# Side-chain swaps in a minibinder for a Rhodococcus nucleotidyltransferase domain-containing protein

The target was a nucleotidyltransferase domain-containing protein from Rhodococcus.

Target sequence: MPEYIPEREALQKGVSRVAADAAQMRRIRADAKAKRARARVRDPERNRRLRELLIARSEDIAEVTVRYGATDISLFGSLARGDADQDSDIDLLVNLPGSYFDQALAMVELANELTELLGVRVDVSTRYLLAYRSDGGALRRRIECDEIPLTCLDF

Starting binder: PPPPLSPAKRRRYEKLEAELLARLKEVKKRFAASGSPNPAYRVRKLIEYLDDYLVFEVFSDDA

The predicted pose of the binder on its target:
């Protein structure tokens, strides 16, 4: 007879609700992103402004990233490809220390600090967390084609 | 379709579930206290990666 523990059932319900919310939110965001991609209009001036911002604030960015133990910092995504639009984020790829959960949390906190520093939305990904994507490595391969080490931006 | 959960995978899933709930509650509180812009967005990004982590840990082969 299976062991029934009320506290375990309550915990499983809480985590299952969080997981279901995440799946729903991922679908909503994917649909919205696909719709925007169909209507996307490139903004070369925004692309240039954001790259210039990264160069101008490079020492401040380094100070923040060092506090997180971040290394091998690269730009990727539309900004790295030169095809940013008016809604494009700054997408950064880093190595971070720690377990999967430590890196996921640090990734979000680092993105928050860099967004406040730069005044533009920054998203951070780690090479370790990309290996856990359920897309057969598709995103990792695309990033590997696009990434530009931050030290290689025109400084 | 997901494969059946072994007892070892079920225990691992339950441990990760407990950690996820506790850490997400902490993260929501910290982002609200810090005045972070778009705290809900930050939590959703974290959940996306943690969802992939849960699926990977439950269904991956042991190394």
């Amino acid at each position: 007879m299976p062991e029934y523990i009320p506290e375990r059932e309550a915990l499983q319900k809480g985590v299952s609700r969080v997981a279901a919310d995440a799946a729903q939110m991922r679908r909503i965001r994917a649909d919205a992103k696909a719709k925007r991609a169909r209507a996307r209009v490139r903004d070369p001036e925004r692309n240039r402004r954001l790259r210039e911002l990264l160069i101008a604030r490079s020492e401040d960015i380094a100070e923040v990233t060092v506090r997180y133990g971040a290394t091998d910092i690269s730009l990727f995504g539309s900004l790295a490809r030169g095809d940013a639009d008016q809604d494009s984020d700054i997408d950064l790829l880093v190595n971070l220390p720690g377990s999967y959960f430590d890196q996921a949390l640090a990734m979000v906190e680092l993105a928050n600090e860099l967004t406040e520093l730069l005044g533009v939305r920054v998203d951070v990904s780690t090479r370790y967390l990309l290996a856990y994507r359920s897309d057969g490595g598709a995103l990792r391969r695309r990033i590997e084609c696009d990434e530009i080490p931050l030290t290689c931006l025109d400084f | 379709p997901p494969p059946p959960l072994s007892p070892a995978k079920r225990r691992r899933y339950e441990k990760l579930e407990a950690e996820l709930l506790a850490r997400l509650k902490e993260v929501k509180k910290r982002f609200a206290a810090s005045g972070s812009p778009n705290p809900a967005y930050r939590v959703r990004k974290l959940i996306e990666y943690l969802d992939d982590y849960l699926v990977f840990e439950v269904f991956s082969d042991d190394a």

All structures and outcomes here were predicted rather than measured, and real binding may differ.

## Round 1: R10Q, N38Y and Y49V

With R10Q, N38Y and Y49V, the binder scored above the starting design and became the baseline. Its loop residue 38, previously without a lasting contact, now laid an aromatic ring against target T115 and R121. In the binder's second helix, V49 lost the tyrosine's hydrogen bond to target S125 but stayed against M107 and L129, nonpolar neighbours suited to valine. Q10 gave up a faint touch on target Q12. The pose also shifted, so no single swap could be credited.

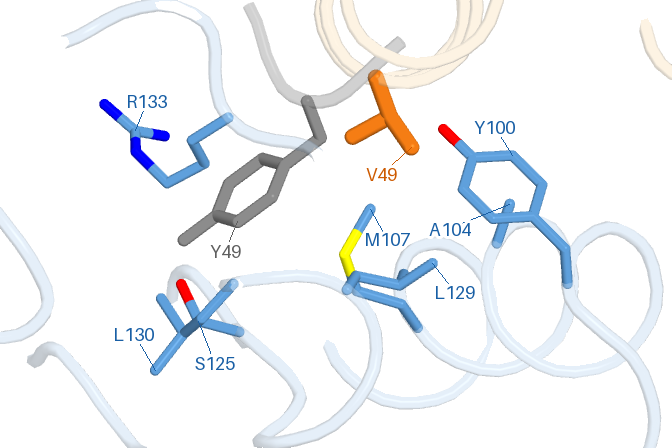
Y49V near target Y100, M107, S125 and L129, with the old side chain gray, the new one orange and target residues blue. Here and below, any dashes link polar atoms that lie close in one sampled model; the text counts only contacts that most of the models share.

## Round 2: L20A and R42Y

L20A and R42Y together were predicted to bind better, and both were carried forward. In the binder's first helix, A20 still met target F101, which binder L16 now reached too. Y42, in the second helix, lost arginine's salt bridge to target D123 but kept hydrogen bonds to T115 and the V122 backbone while resting against A111 and N112. A ring tipped with a hydroxyl apparently suited this partly polar surface.

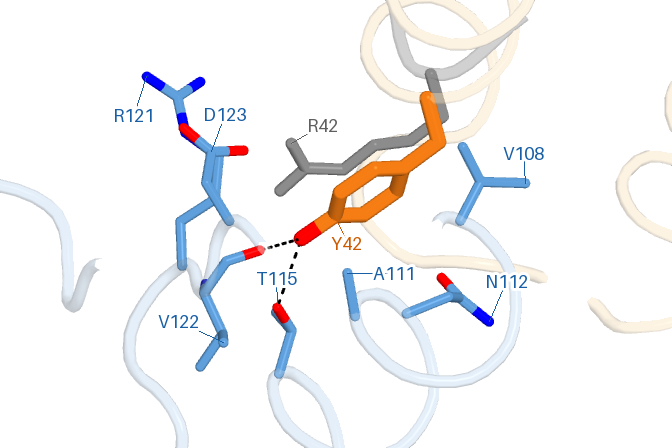
R42Y near target A111, N112, T115, V122 and D123, with the old binder laid onto the new pose.

## Round 3: Y41N and Y42R

The modelled interface deteriorated sharply with Y41N and Y42R, leaving the baseline unchanged. Binder Y41 had lain against target R121 and D123 and hydrogen-bonded to D123, whereas the shorter asparagine only grazed R121. Restoring arginine at 42 recovered its salt bridge to target D123, but that did not rescue the pair.

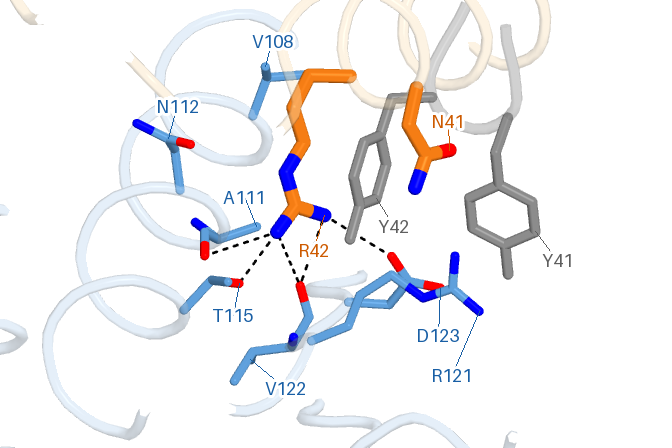
Y42R and Y41N beside target T115, R121, V122 and D123.

## Round 4: E14G, A20M and S36I

The variant carrying E14G, A20M and S36I scored below the baseline and was dropped. M20 only brushed target L11 and F101, and binder L16 and E19 lost contact with F101, suggesting that the longer side chain crowded the site. In the loop, I36 touched target N112 but could not replace serine's hydrogen bond. G14 lost only a marginal contact with target Q12, although glycine can also destabilize a helix.

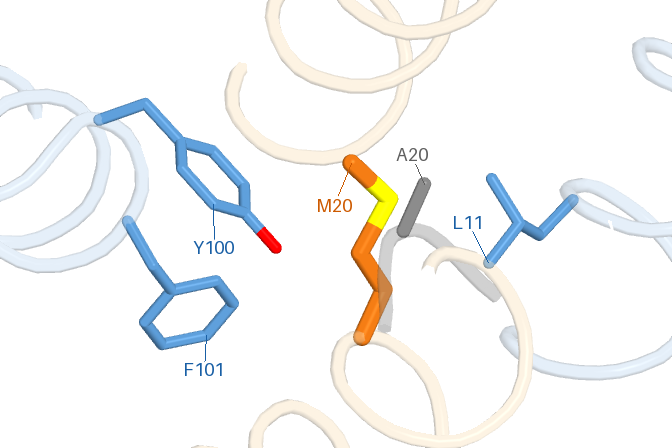
A20M beside target L11, Y100 and F101.

## Round 5: L16M and L24F

L16M with L24F was predicted to bind far worse, and neither swap was kept. Binder L16 had rested against target F101, while L24, further along the first helix, had no persistent partner. The variant could not be placed reliably on the target, so contacts could not show whether the flexible methionine or the bulky phenylalanine mattered more.

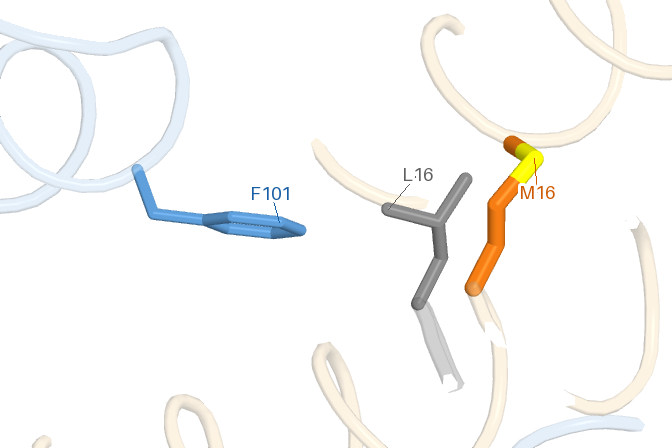
L16M beside target F101.

## Round 6: E26Q and F59Y

After E26Q and F59Y, the modelled interface improved, giving a new baseline. Binder residue 26 lost its negative charge but skimmed target L105 as before, and neither aromatic residue at 59 held a contact. Binder V27 gained one with target V108, but the contacts offered little explanation for the improvement.

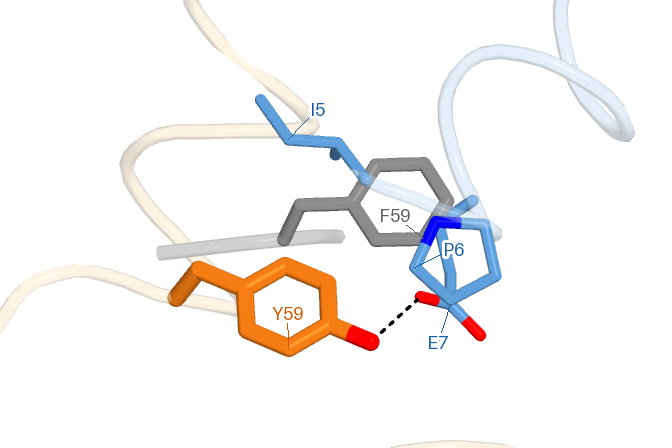
F59Y with target I5, P6 and E7.

## Round 7: R23N and L54Y

Combining R23N and L54Y gave a design that scored far below the baseline and was discarded. The long side chain of binder R23 had stretched across target F101 and L105. Asparagine traded that coverage for a hydrogen bond to the F101 backbone, probably a poor exchange on so hydrophobic a patch. In the second helix, Y54 lost leucine's light touch on target L11.

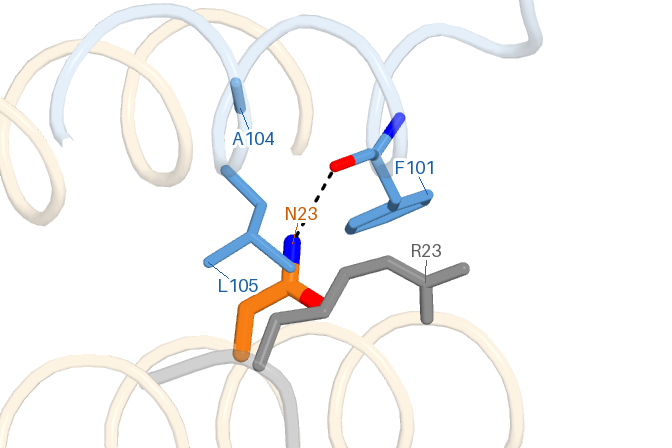
R23N near target F101, A104 and L105, with the old binder laid onto the new pose.

## Round 8: E17K, R23Y and D52L

Predicted binding was far worse with E17K, R23Y and D52L, so the baseline stood. No dependable pose emerged. Binder D52 had lain against target R133 and hydrogen-bonded to S134, a polar role that leucine's side chain cannot fill. The variant also replaced the arginine covering target F101 and L105 with a stiffer ring and reversed the charge at binder position 17, which had no regular partner. Any of these could have contributed.

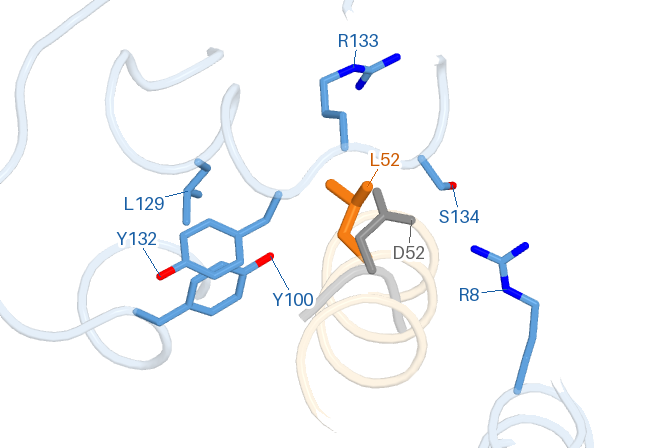
D52L near target Y132, R133 and S134, with the variant laid onto the earlier design's pose.

## Round 9: Y41E and Y53N

Y41E and Y53N made the modelled interface deteriorate severely and were rejected. The binder's placement became uncertain. Its Y53 had nestled among target Y100, F101 and Y132, an aromatic cluster likely ill suited to a small polar amide. Glutamate at 41 also removed the ring from target R121 and could have brought a negative charge close to D123.

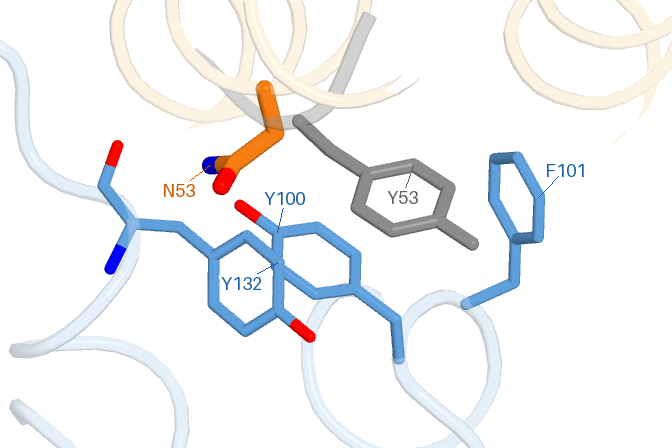
Y53N near target Y100, F101 and Y132, with the variant laid onto the earlier design's pose.

## Round 10: F31L and Y41D

The pair F31L and Y41D scored below the baseline and was not retained. Binder D41 formed a salt bridge with target R121 but lost tyrosine's contact and hydrogen bond with D123. In the first helix, L31 kept target N112 but no longer reached V108. As with asparagine and glutamate, replacing Y41 accompanied a setback, suggesting that the tyrosine mattered, though it was never swapped alone.

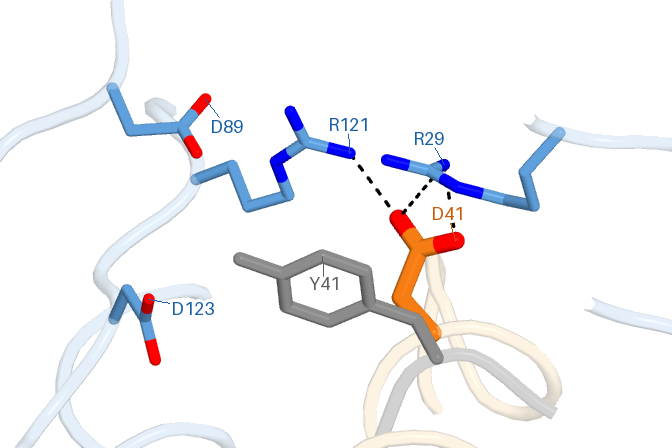
Y41D among target R29, D89, R121 and D123.

## Round 11: Y53I

On its own, Y53I was predicted to bind better, and it entered the baseline. Isoleucine kept the contacts with target Y100, F101 and Y132 and added L129. Binder E57 now reached target Y100 and hydrogen-bonded to Y132, although binder V49 lost hold of Y100. Taken with the asparagine variant, this suggested that position 53 called for a hydrophobic side chain but did not need a ring.

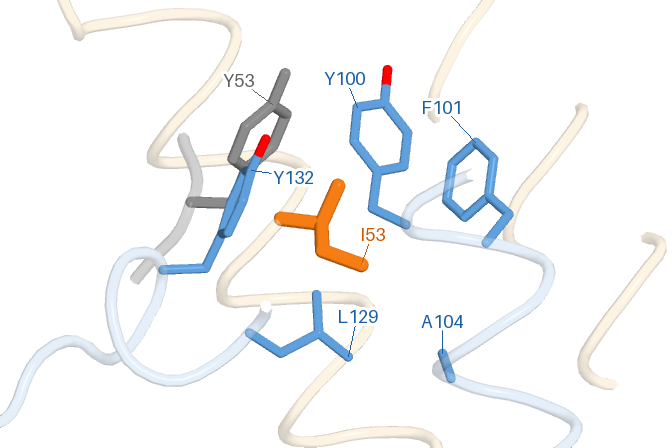
Y53I among target Y100, F101, L129 and Y132.

## Round 12: E19I and E57P

E19I plus E57P scored far below the baseline, and both were left behind. The complex had no trustworthy arrangement. Binder E19 had touched target F101, and E57 had engaged Y100 and Y132. Proline could not supply glutamate's hydrogen bond and may have distorted the second helix, but its effect could not be separated from the isoleucine's.

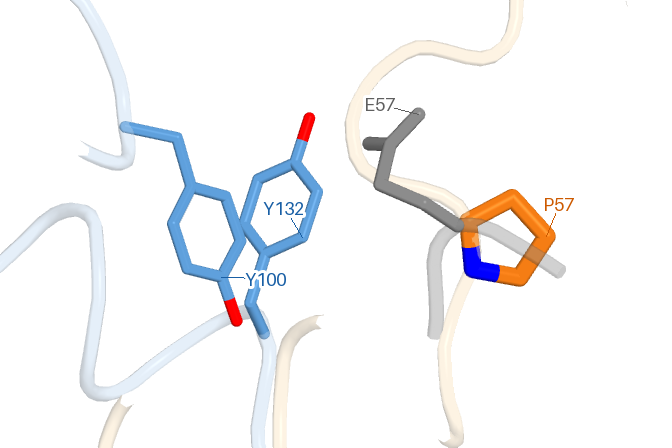
E57P beside target Y100 and Y132.

## Round 13: A20I and V55I

With A20I and V55I, the modelled interface deteriorated greatly, and the baseline stayed. Both residues gained partners: I20 added target L11 to F101, and I55 reached target V15 and V18. However, binder I53 lost target F101, V27 lost V108, and R30 lost E109. Extra bulk may have displaced the helices, consistent with the leucine and methionine designs also trailing their counterparts with alanine at 20.

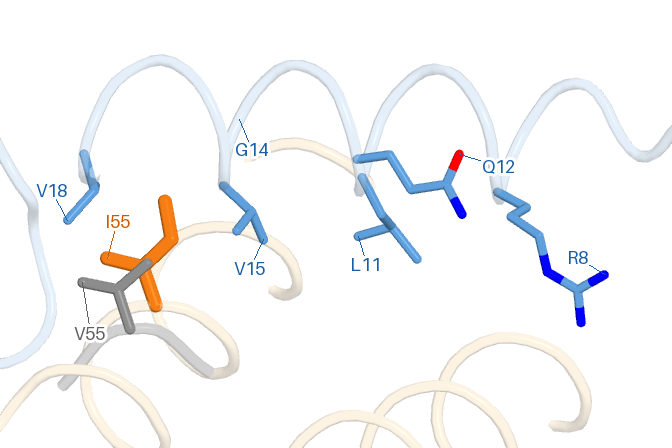
V55I near target L11, G14, V15 and V18.

## Round 14: S36D and A40I

A binder bearing S36D and A40I was predicted to bind worse and was set aside. Aspartate lost serine's hydrogen bond to target N112, and neighbouring binder P37 came away from target E116. Position 40, in the second helix, had no stable contact before or after. Since isoleucine at 36 had also lost that bond, the small hydroxyl side chain may have helped seat the loop.

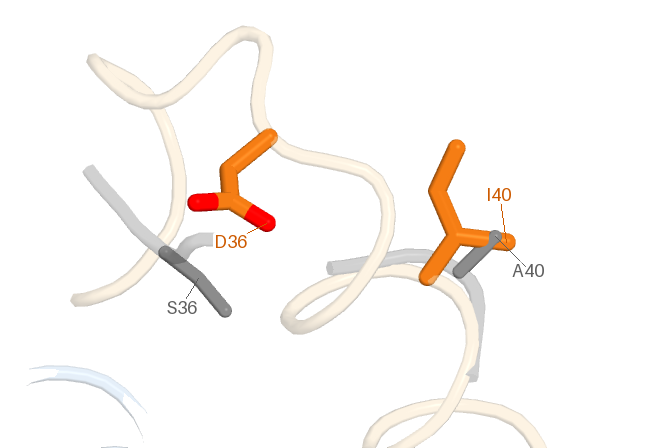
S36D and A40I, with the old binder laid onto the new pose and no target residue close enough to be drawn.

## Round 15: L46F

L46F scored about level with the baseline and was not adopted. In the binder's second helix, phenylalanine covered the same target residues as leucine: A104, L105 and V108. Binder R23 meanwhile lost target L105, and V27 lost V108. This hydrophobic patch seemed to tolerate a larger side chain without rewarding it.

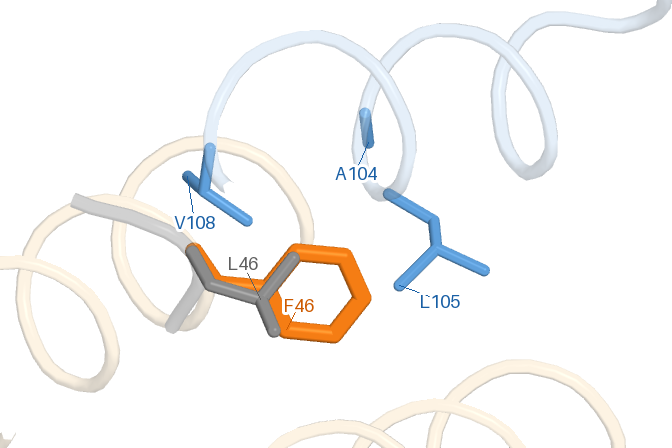
L46F against target A104, L105 and V108.

## Round 16: V27A and D51T

The modelled interface improved with V27A and D51T, and the baseline took on both. Binder D51 had lacked a consistent partner, whereas T51 settled against target G14, V15 and V18. An uncharged side chain with a methyl group plausibly suited this nonpolar helix face better. A27 gave up target V108 and only grazed L105. Elsewhere, binder P2, L24 and K25 gained target S16, L11 and E7, respectively, while E57 lost Y132.

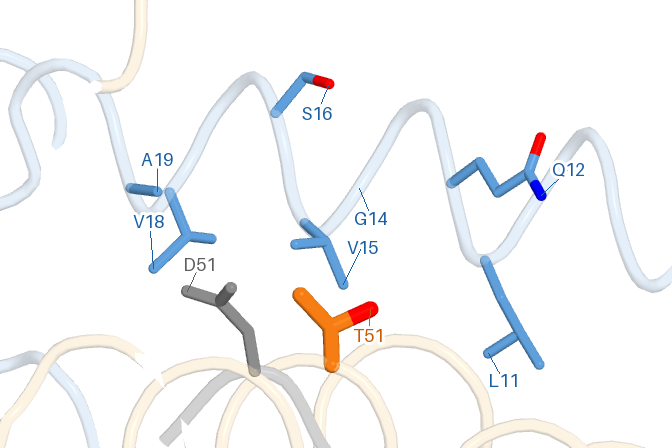
D51T beside target G14, V15 and V18.

## Round 17: D61P

Predicted binding was essentially unchanged by D61P, which was not carried forward. Neither residue at this position in the binder's tail made a lasting contact, which may explain the indifference. Binder I53 lost its contact with target Y132 at no evident cost.

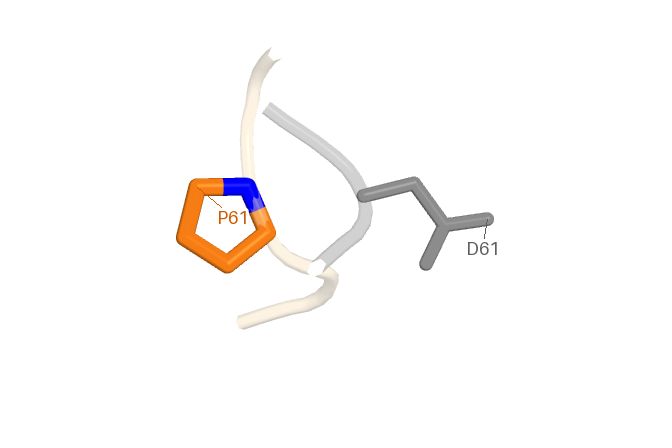
D61P, with no target residue close enough to be drawn.

## The resulting design

The best design came from round 16 and carried R10Q, L20A, E26Q, V27A, N38Y, R42Y, Y49V, D51T, Y53I and F59Y. It scored far above the starting binder, and its interface was predicted with confidence.

Final binder: PPPPLSPAKQRRYEKLEAEALARLKQAKKRFAASGSPYPAYYVRKLIEVLTDILVFEVYSDDA

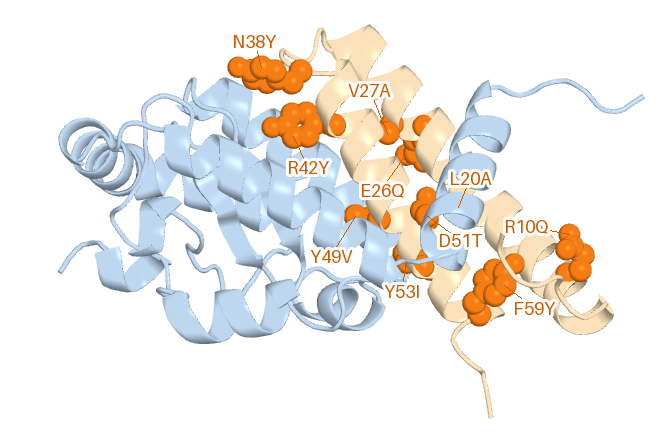
The whole final complex, with the target pale blue, the binder pale orange and side chains that differ from the start as orange spheres.

## What the predictions favored

The predictions favored hydrophobic coverage of the target surface from Y100 to V108, together with L129 and Y132. Binder L16, A20, F31, L46, V49, L50 and I53 supplied it, alongside the long R23, which also formed a salt bridge with target D102. Isoleucine at 53 was the only improvement isolated by a single swap; most other preferences were inferred from combined swaps.

Around target N112, T115 and R121 to D123, the favored designs combined rings with hydrogen bonds, using tyrosines at binder positions 38, 41 and 42 and serine at 36. Along the target's N-terminal helix, binder L21, L24, T51, L54 and V55 provided uncharged contacts, while E17 and K28 paired with target R8 and E7. At the polar margins, binder R30 met target E109, D52 met S134, and E57 met Y100.

The predictions argued against enlarging binder A20, replacing R23 or S36, putting an amide or acid at 41, or introducing asparagine at 53, leucine at 52 or proline at 57. New salt bridges and added bulk did not pay off in variants that lost established contacts.